# Side-chain edits in a minibinder against a C_GCAxxG_C_C family protein

A helical lysine marked the site on the target, a C_GCAxxG_C_C family protein from Desulfuromonadales, placing a positive charge near a stretch of nonpolar side chains. Every structure and binding outcome described here was computed, and none came from measurement.

Target sequence: MPTKKALSAYRSGKQNCAQSLYSGFQELLQLPGEIIESARKLGGGKAEEGRCGALHAALDLSQREETKEQLRSSFERRAGSQQCREIRNRKLLNCTECVELAAQVLSRNEHSHDEEE

Starting binder, 92 residues: SLLMRLKTAMRQYRRVKRRMRSGRPSRKQRQEALRLRIYIRFLKRELLEEMEKRTGKKYKKLKKAIQEGPEEEEDAINRMTYRLVKRFYENQ

In silico complex, binder last:
């Protein structure tokens, strides 16, 4: 559900990949809208150290160190880098696929113990 | 104000964490703690970025610690950040 919401937000063309990640989890985590709006400034590799905006947002939303490590390693393995410029240069995943990857890892790892309603 | 919201959120977070230590945390308690952590991190980032804009000074190491620091250092980072930001805004 969060992954589908994140993809829908990104595909709308109105949100960058960081905003889309926060939007995907907004209902589940009761995120204030100002977090999503502020994430506009994270697009285009403007996150710290040029990090992919979707990865940045997912790291921010993760609680467990294991989840953070899975996010980083998944991006290294599947996107070829954690940095937006490198990901775009390598073309292993496009931006939509990065949003999907980040949301899936976050959902899978952070919900494994909390599958109740 | 962002500073007052940070103070309030930090107080709420400490209160939630205390309740969670007294028994096995419920899902609702864990979700509330997570929401507060995310919100506190957001407020710290916003306040630090405003300080950077006004002063020209950069807080790269602190911002990285806020984003990526281990959970056991979280309270220390929260207190340090709050004290830093409070001093700045009280001296305006």
């Amino acid at each position: 559900m969060p992954t589908k919401k994140a993809l829908s937000a990104y595909r709308s063309g109105k949100q960058n990949c960081a905003q889309s990640l926060y939007s995907g989890f907004q209902e589940l985590l009761q995120l204030p809208g100002e977090i999503i709006e502020s994430a506009r400034k994270l697009g285009g590799g403007k996150a710290e150290e040029g990090r992919c905006g979707a990865l940045h947002a997912a790291l921010d939303l993760s609680q467990r160190e294991e989840t953070k490590e899975q996010l980083r390693s998944s991006f290294e393995r599947r996107a070829g880098s954690q940095q937006c410029r490198e990901i775009r240069n390598r073309k292993l995943l496009n931006c939509t696929e990065c949003v999907e990857l980040a949301a899936q890892v976050l959902s899978r790892n952070e919900h494994s113990h909390d599958e109740e309603e | 104000s962002l500073l007052m919201r940070l103070k309030t959120a930090m107080r709420q977070y400490r209160r939630v964490k205390r309740r969670m230590r007294s028994g096995r945390p419920s899902r609702k308690q864990r979700q509330e703690a997570l929401r507060l952590r995310i919100y506190i991190r957001f407020l710290k980032r916003e306040l630090l970025e405003e300080m950077e804009k006004r002063t020209g000074k950069k807080y790269k190491k602190l911002k990285k610690a806020i984003q990526e620091g281990p959970e056991e250092e979280e309270d220390a980072i929260n207190r340090m950040t709050y004290r830093l930001v409070k001093r700045f805004y009280e001296n305006q």

The starting binder met the site mainly through helix 2, whose Glu46 and Glu49 paired with that lysine, the target's Lys41. Each variant was compared with the parent sequence, meaning the best design up to that point.

## Helix 2 and its flanking helices

On this prediction, R5H with R35Y would make binding weaker. In binder helix 1, Arg5 had formed a salt bridge with the target's Glu34, which the shorter, mostly neutral histidine did not keep. In helix 2, Arg35 had rested against the target's Leu29 and Gln30, whereas tyrosine lay against Gln30 and Pro32. Either change could have been responsible.

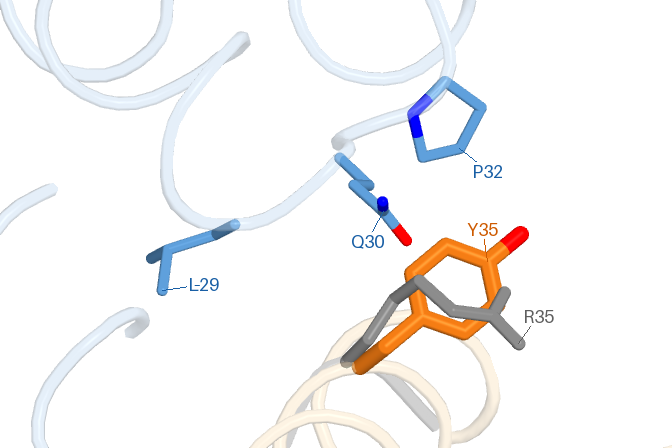
R35Y beside the target's Leu29, Gln30 and Pro32, with the old side chain gray, the new one orange and target residues blue. In every panel, a dashed line is a polar contact in that particular model; the discussion ignores those that don't recur across predictions.

Variant R45M/K63Y was annotated as roughly affinity-preserving in the model. The binder's Arg45 had only grazed the target's Tyr22 and His56, and neither Lys63 in helix 3 nor either replacement held a steady contact. The pose shifted, trading some contacts for others, and the parent sequence was retained.

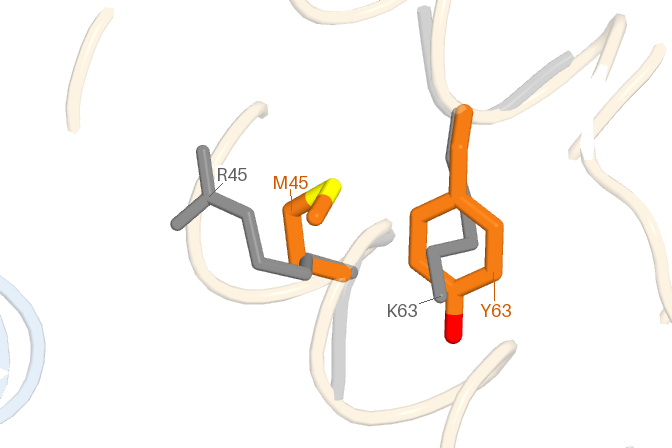
R45M and K63Y, with the old binder laid onto the new pose and no target residue near enough to be drawn.

What I38V with E49D produced was tighter predicted binding. The binder's Ile38 had packed against the target's Leu31 and Leu61, and the smaller valine sat against Asp60 and Leu61. Binder Asp49 kept the salt bridge to the target's Lys41. Elsewhere, binder Leu34 reached the target's Leu61, and Arg30 gained a backbone hydrogen bond with its Gln63. The shorter side chains may have let the helix seat better. Both edits were carried forward.

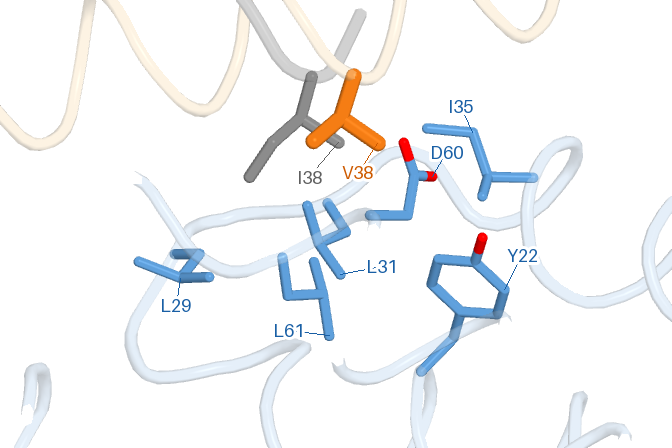
I38V among the target's Leu31, Ile35, Asp60 and Leu61.

## The middle of the helix 2 face

On this prediction, Y39R with R41E would make binding much weaker. The variant could not be placed reliably on the target. Binder Tyr39 had covered the target's Pro32, and Arg41 had held its Asp60 through a salt bridge and a hydrogen bond to the backbone. A glutamate facing Asp60 would be expected to repel it, although the lost aromatic packing may also have mattered.

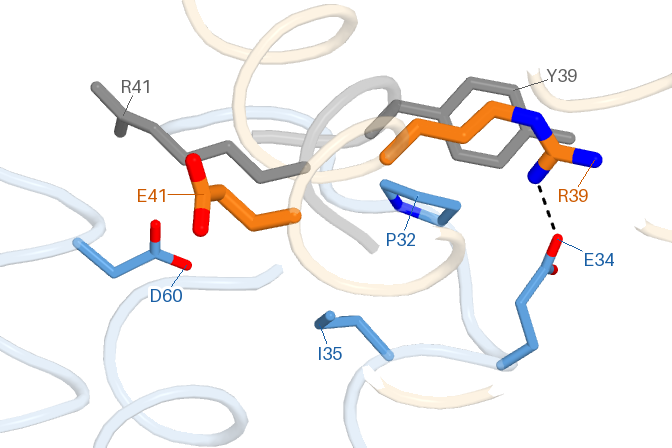
Y39R and R41E with the target's Pro32, Glu34, Ile35 and Asp60.

Variant R27L/R35N/V38N/E68D was annotated as strongly affinity-lowering by the calculation, which found no dependable binding arrangement. In the parent sequence, Arg27 had brushed the target's Leu28 and C-terminal tail, Arg35 had lain against its Gln30, and Glu68 had paired with its Arg51. Asparagine in place of binder Val38 would bring a polar amide toward the target's Leu61, a plausible cost that could not be separated from the others.

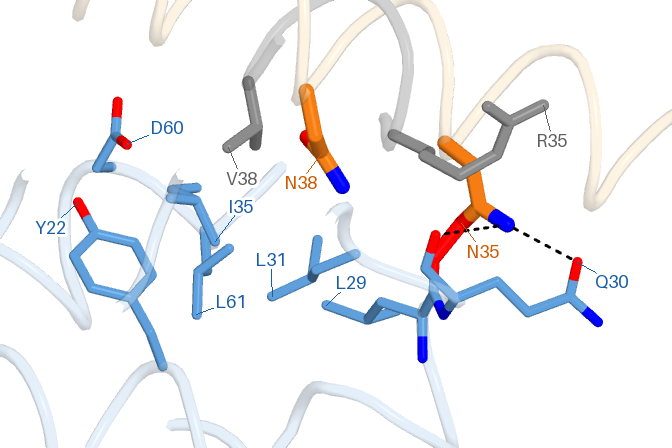
V38N and R35N with the target's Leu29, Gln30, Asp60 and Leu61.

What R35Q with R45Y produced was much weaker predicted binding. Binder Gln35 still lay against the target's Gln30 and added a hydrogen bond to the backbone of Leu29. However, binder Arg45 had formed a salt bridge with the target's Glu48 in the current parent sequence, and tyrosine scarcely reached that residue. Binder Val38 also left the target's Leu61 for Ile35. These losses apparently outweighed the new hydrogen bonds.

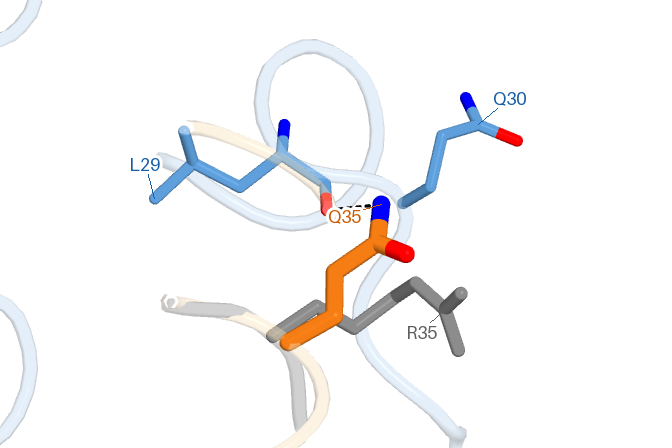
R35Q beside the target's Leu29 and Gln30.

On this prediction, V38K with D49E would make binding far weaker. No credible pose emerged. Glutamate at binder position 49 had paired with the target's Lys41 in the starting design, so suspicion fell mainly on binder Lys38. Its long, charged side chain probably fitted poorly where valine had packed, even with the target's Asp60 nearby.

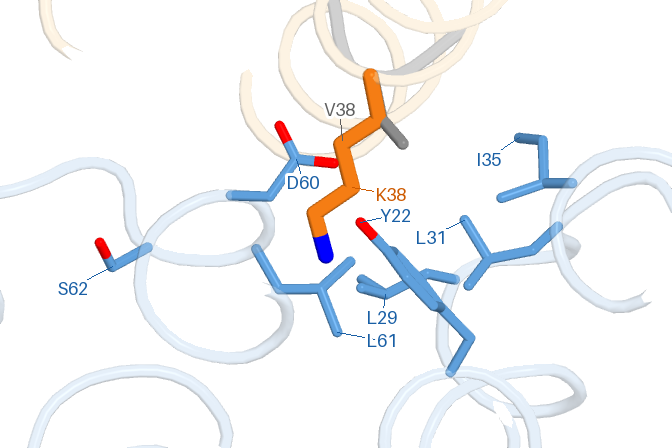
V38K laid onto the earlier design's pose, near the target's Leu31, Ile35, Asp60 and Leu61.

Variant R27H/V38A/R45Q/D49E was annotated as sharply affinity-lowering in the prediction. Its placement was again uncertain. Alanine at binder position 38 would leave less surface against the target's Asp60 and Leu61, and glutamine at 45 could not form the salt bridge to its Glu48. Either might have contributed, as might the edits at binder positions 27 and 49.

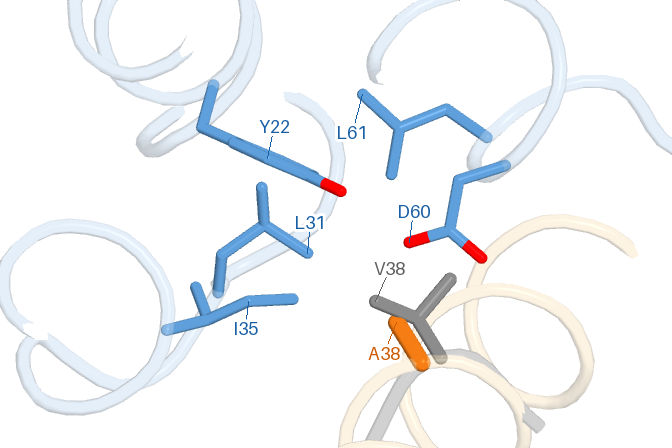
V38A among the target's Leu31, Ile35, Asp60 and Leu61.

What R35H with R45E produced was far weaker modelled binding. Binder His35 hydrogen-bonded to the backbone of the target's Gln30 and touched Pro32. Binder Glu45 gave up the target's Glu48 and engaged its Ser38 and Lys41. The pose moved, and binder Val38 lost the target's Asp60 and Leu61, suggesting that the new polar contacts came at the expense of central packing.

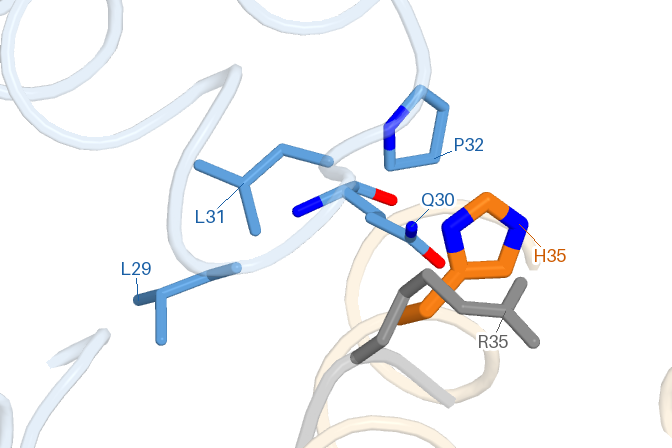
R35H with the target's Leu29, Gln30, Leu31 and Pro32.

## Around the target's Ser38 and Lys41

On this prediction, R27V with E46M would make binding weaker. Binder position 27 stayed marginal, with valine just grazing the target's His113. Binder Glu46 had hydrogen-bonded to the target's Ser38 and formed a salt bridge with its Lys41, whereas methionine found no steady partner. Removal of that carboxylate was the likelier cause.

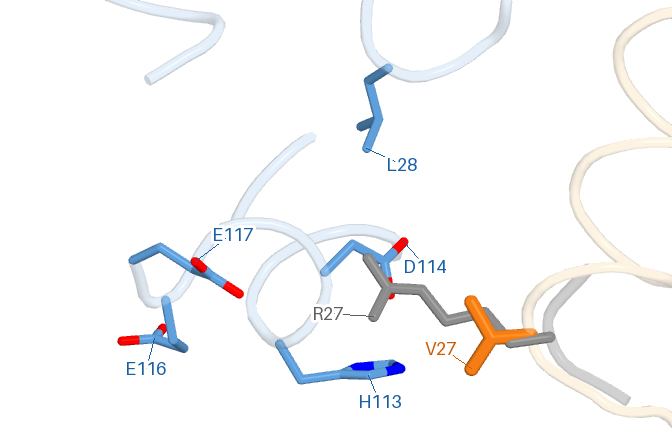
R27V near the target's Leu28, His113 and Glu116.

Variant R27K/E46A was annotated as strongly affinity-lowering in the model. Binder Lys27 made only glancing contact with the target's Asp114 and Glu115, while Ala46 lost the links to its Ser38 and Lys41. Binder Val38 also slipped off the target's Asp60, and Arg37 approached the like-charged target Lys68. The result again suggested a need for the acid at binder position 46.

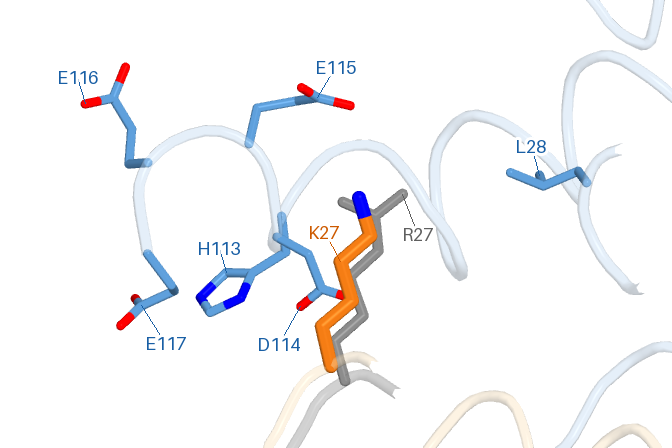
R27K near the target's Asp114, Glu115 and Glu116.

What R35E with E46M produced was much weaker predicted binding. No trustworthy pose was obtained. Besides losing Glu46, the binder had reversed the charge of the residue lying against the target's Gln30. Since E46M had done less harm alongside R27V, the acid at position 35 probably added to the damage.

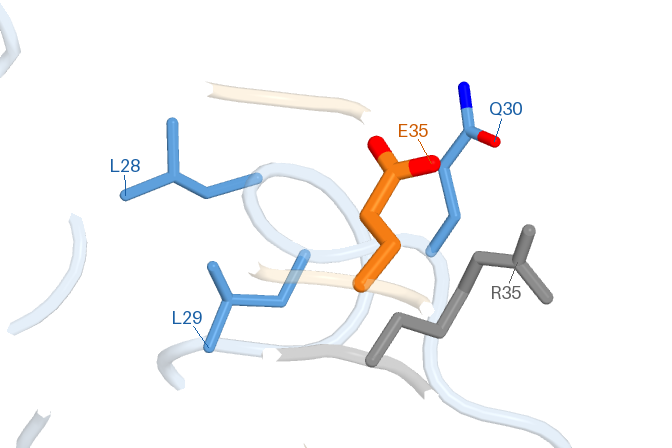
R35E near the target's Leu28, Leu29 and Gln30.

On this prediction, R5H, R30H, F42R and E46D together would make binding weaker. Binder His5 lost the salt bridge to the target's Glu34, while His30 kept the backbone hydrogen bond with its Gln63. Binder Phe42 had spanned the target's Glu34, Ile35 and Ser38, but arginine touched only Ser38. Binder Asp46 still paired with the target's Lys41 but no longer bonded to Ser38. Binder Tyr39 also left the target's Pro32, so the cost may have been spread along the helix.

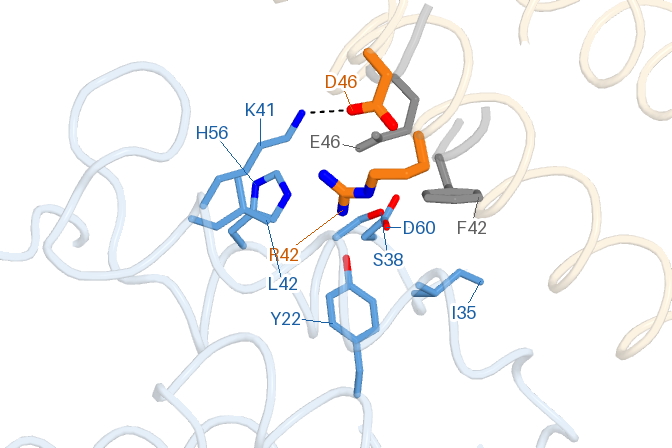
F42R and E46D with the target's Ile35, Ser38 and Lys41.

## Helix 3 and the rim of the site

Variant K63I/E68L was annotated as approximately affinity-preserving by the calculation. In helix 3, the binder's Lys63 had leaned on the target's Glu48, which isoleucine hardly reached. Binder Leu68 replaced the salt bridge to the target's Arg51 with packing against it. These peripheral charges seemed dispensable, and the parent sequence stayed unchanged.

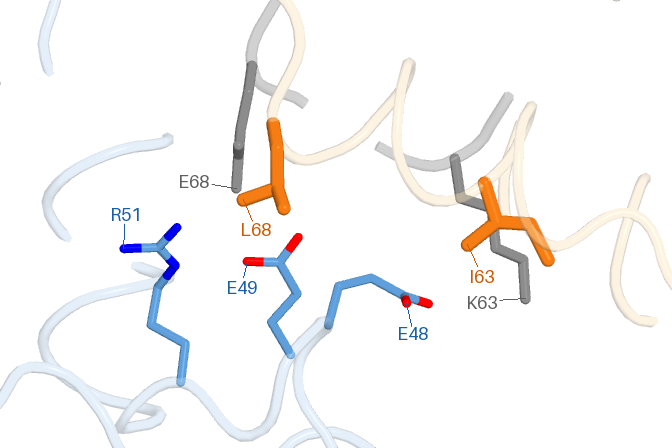
E68L and K63I with the target's Glu48, Glu49 and Arg51.

What R27K, Q31R, F42Y and Q67M produced together was tighter predicted binding. Binder Lys27 formed a salt bridge with the target's Glu116, and Arg31 extended glutamine's packing on target Leu29 to Leu28. Binder Tyr42 kept phenylalanine's contacts with the target's Glu34, Ile35 and Ser38. In helix 3, Met67 packed on the target's His56 and Asp60, where glutamine had touched the former and hydrogen-bonded to the latter. Broader packing and the new charge pair may have outweighed the loss of binder Arg5's salt bridge, but no single edit could be credited. All four were carried forward.

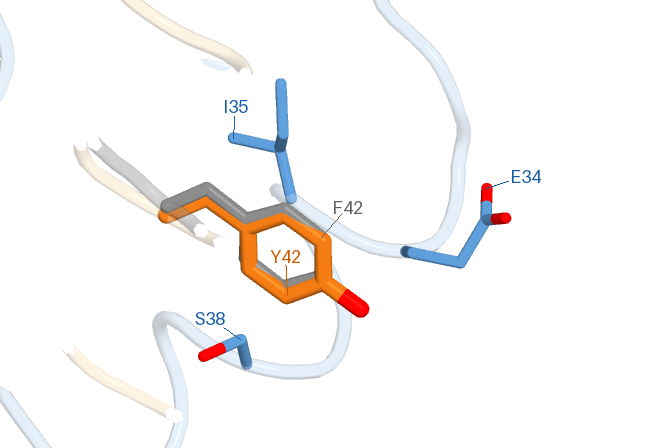
F42Y against the target's Glu34, Ile35 and Ser38.

On this prediction, R37K with K60A would make binding little different. Binder Arg37 had hydrogen-bonded to the backbone of the target's Ser62 and packed on Gln63, while lying close to its Lys68. Lysine gave up both the contacts and the like-charge approach, effects that may have cancelled. Binder position 60 had no steady contact before or after. Neither edit was kept.

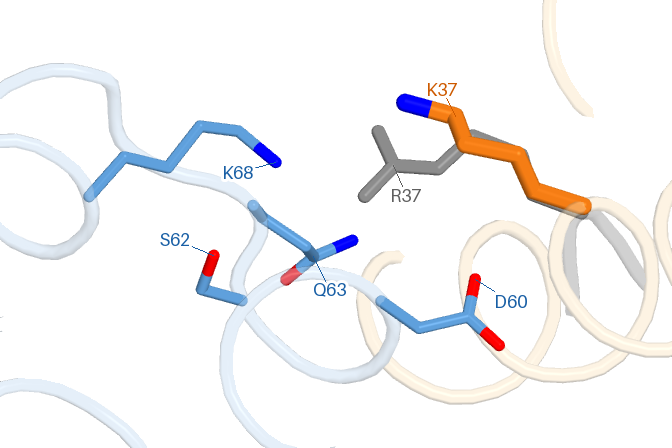
R37K near the target's Asp60, Ser62, Gln63 and Lys68.

Variant R5E/K44Q was annotated as affinity-enhancing in the model. Binder Arg5 had by then only skimmed the target's Glu34, and Glu5, Lys44 and Gln44 all lacked steady target contacts, so local interactions did not explain the gain. Elsewhere, binder Arg37 gained a hydrogen bond to the backbone of the target's Asp60, and Arg41 was no longer close to its Lys68. Both edits were kept.

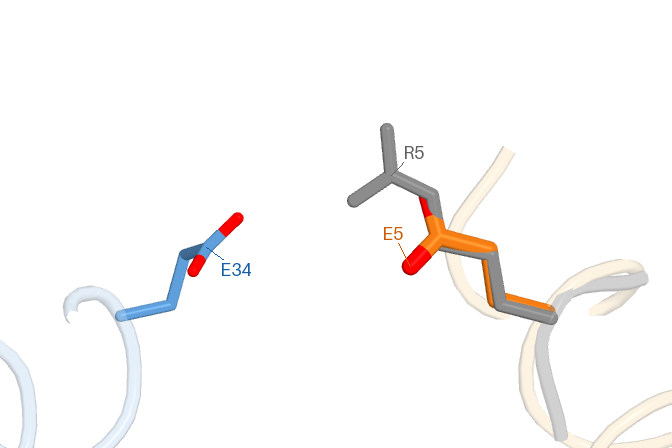
R5E near the target's Glu34.

## The whole interface

This last variant was the best overall, with a confidently modelled interface and predicted binding far better than that of the start. It carried R5E, R27K, Q31R, I38V, F42Y, K44Q, E49D and Q67M.

Final binder: SLLMELKTAMRQYRRVKRRMRSGRPSKKQRREALRLRVYIRYLQRELLDEMEKRTGKKYKKLKKAIMEGPEEEEDAINRMTYRLVKRFYENQ

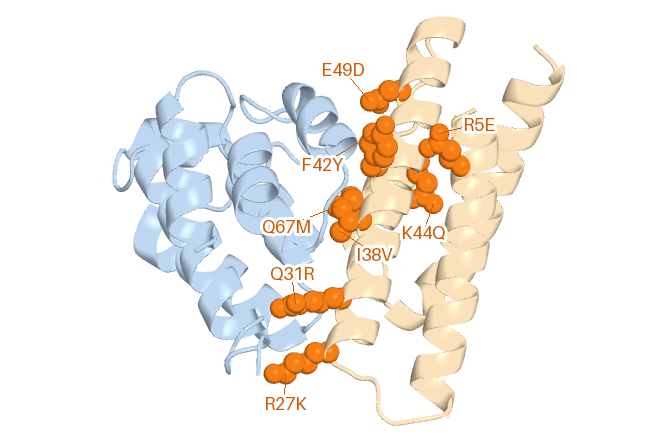
The final complex, with the target pale blue, the binder pale orange and side chains that differ from the start as orange spheres.

The predictions favored an interface carried by binder helix 2, although every variant combined edits and individual roles remained inferences. At its center, they favored a compact, branched nonpolar residue at position 38, near the target's Ile35, Asp60 and Leu61, and aromatic residues at 39 and 42, over its Pro32 and Ile35. Around this core they favored complementary charges: binder Glu46 for the target's Ser38 and Lys41, an acid at 49 for the same lysine, Arg41 for the target's Asp60 and, once the pose allowed that pairing, Arg45 for its Glu48. Binder Arg35 was best left against the target's Gln30. Basic residues at 27 and 31 suited the target's acidic tail, and Met67 suited its His56 and Asp60, while binder positions 37, 60, 63 and 68 tolerated some change.

The predictions disfavored variants with a polar, charged or very small residue at binder position 38, an acid at 41 or 45, arginine at 42, or any of the replacements tried for Arg35 and Glu46. New hydrogen bonds did not rescue variants in which the central packing had slipped.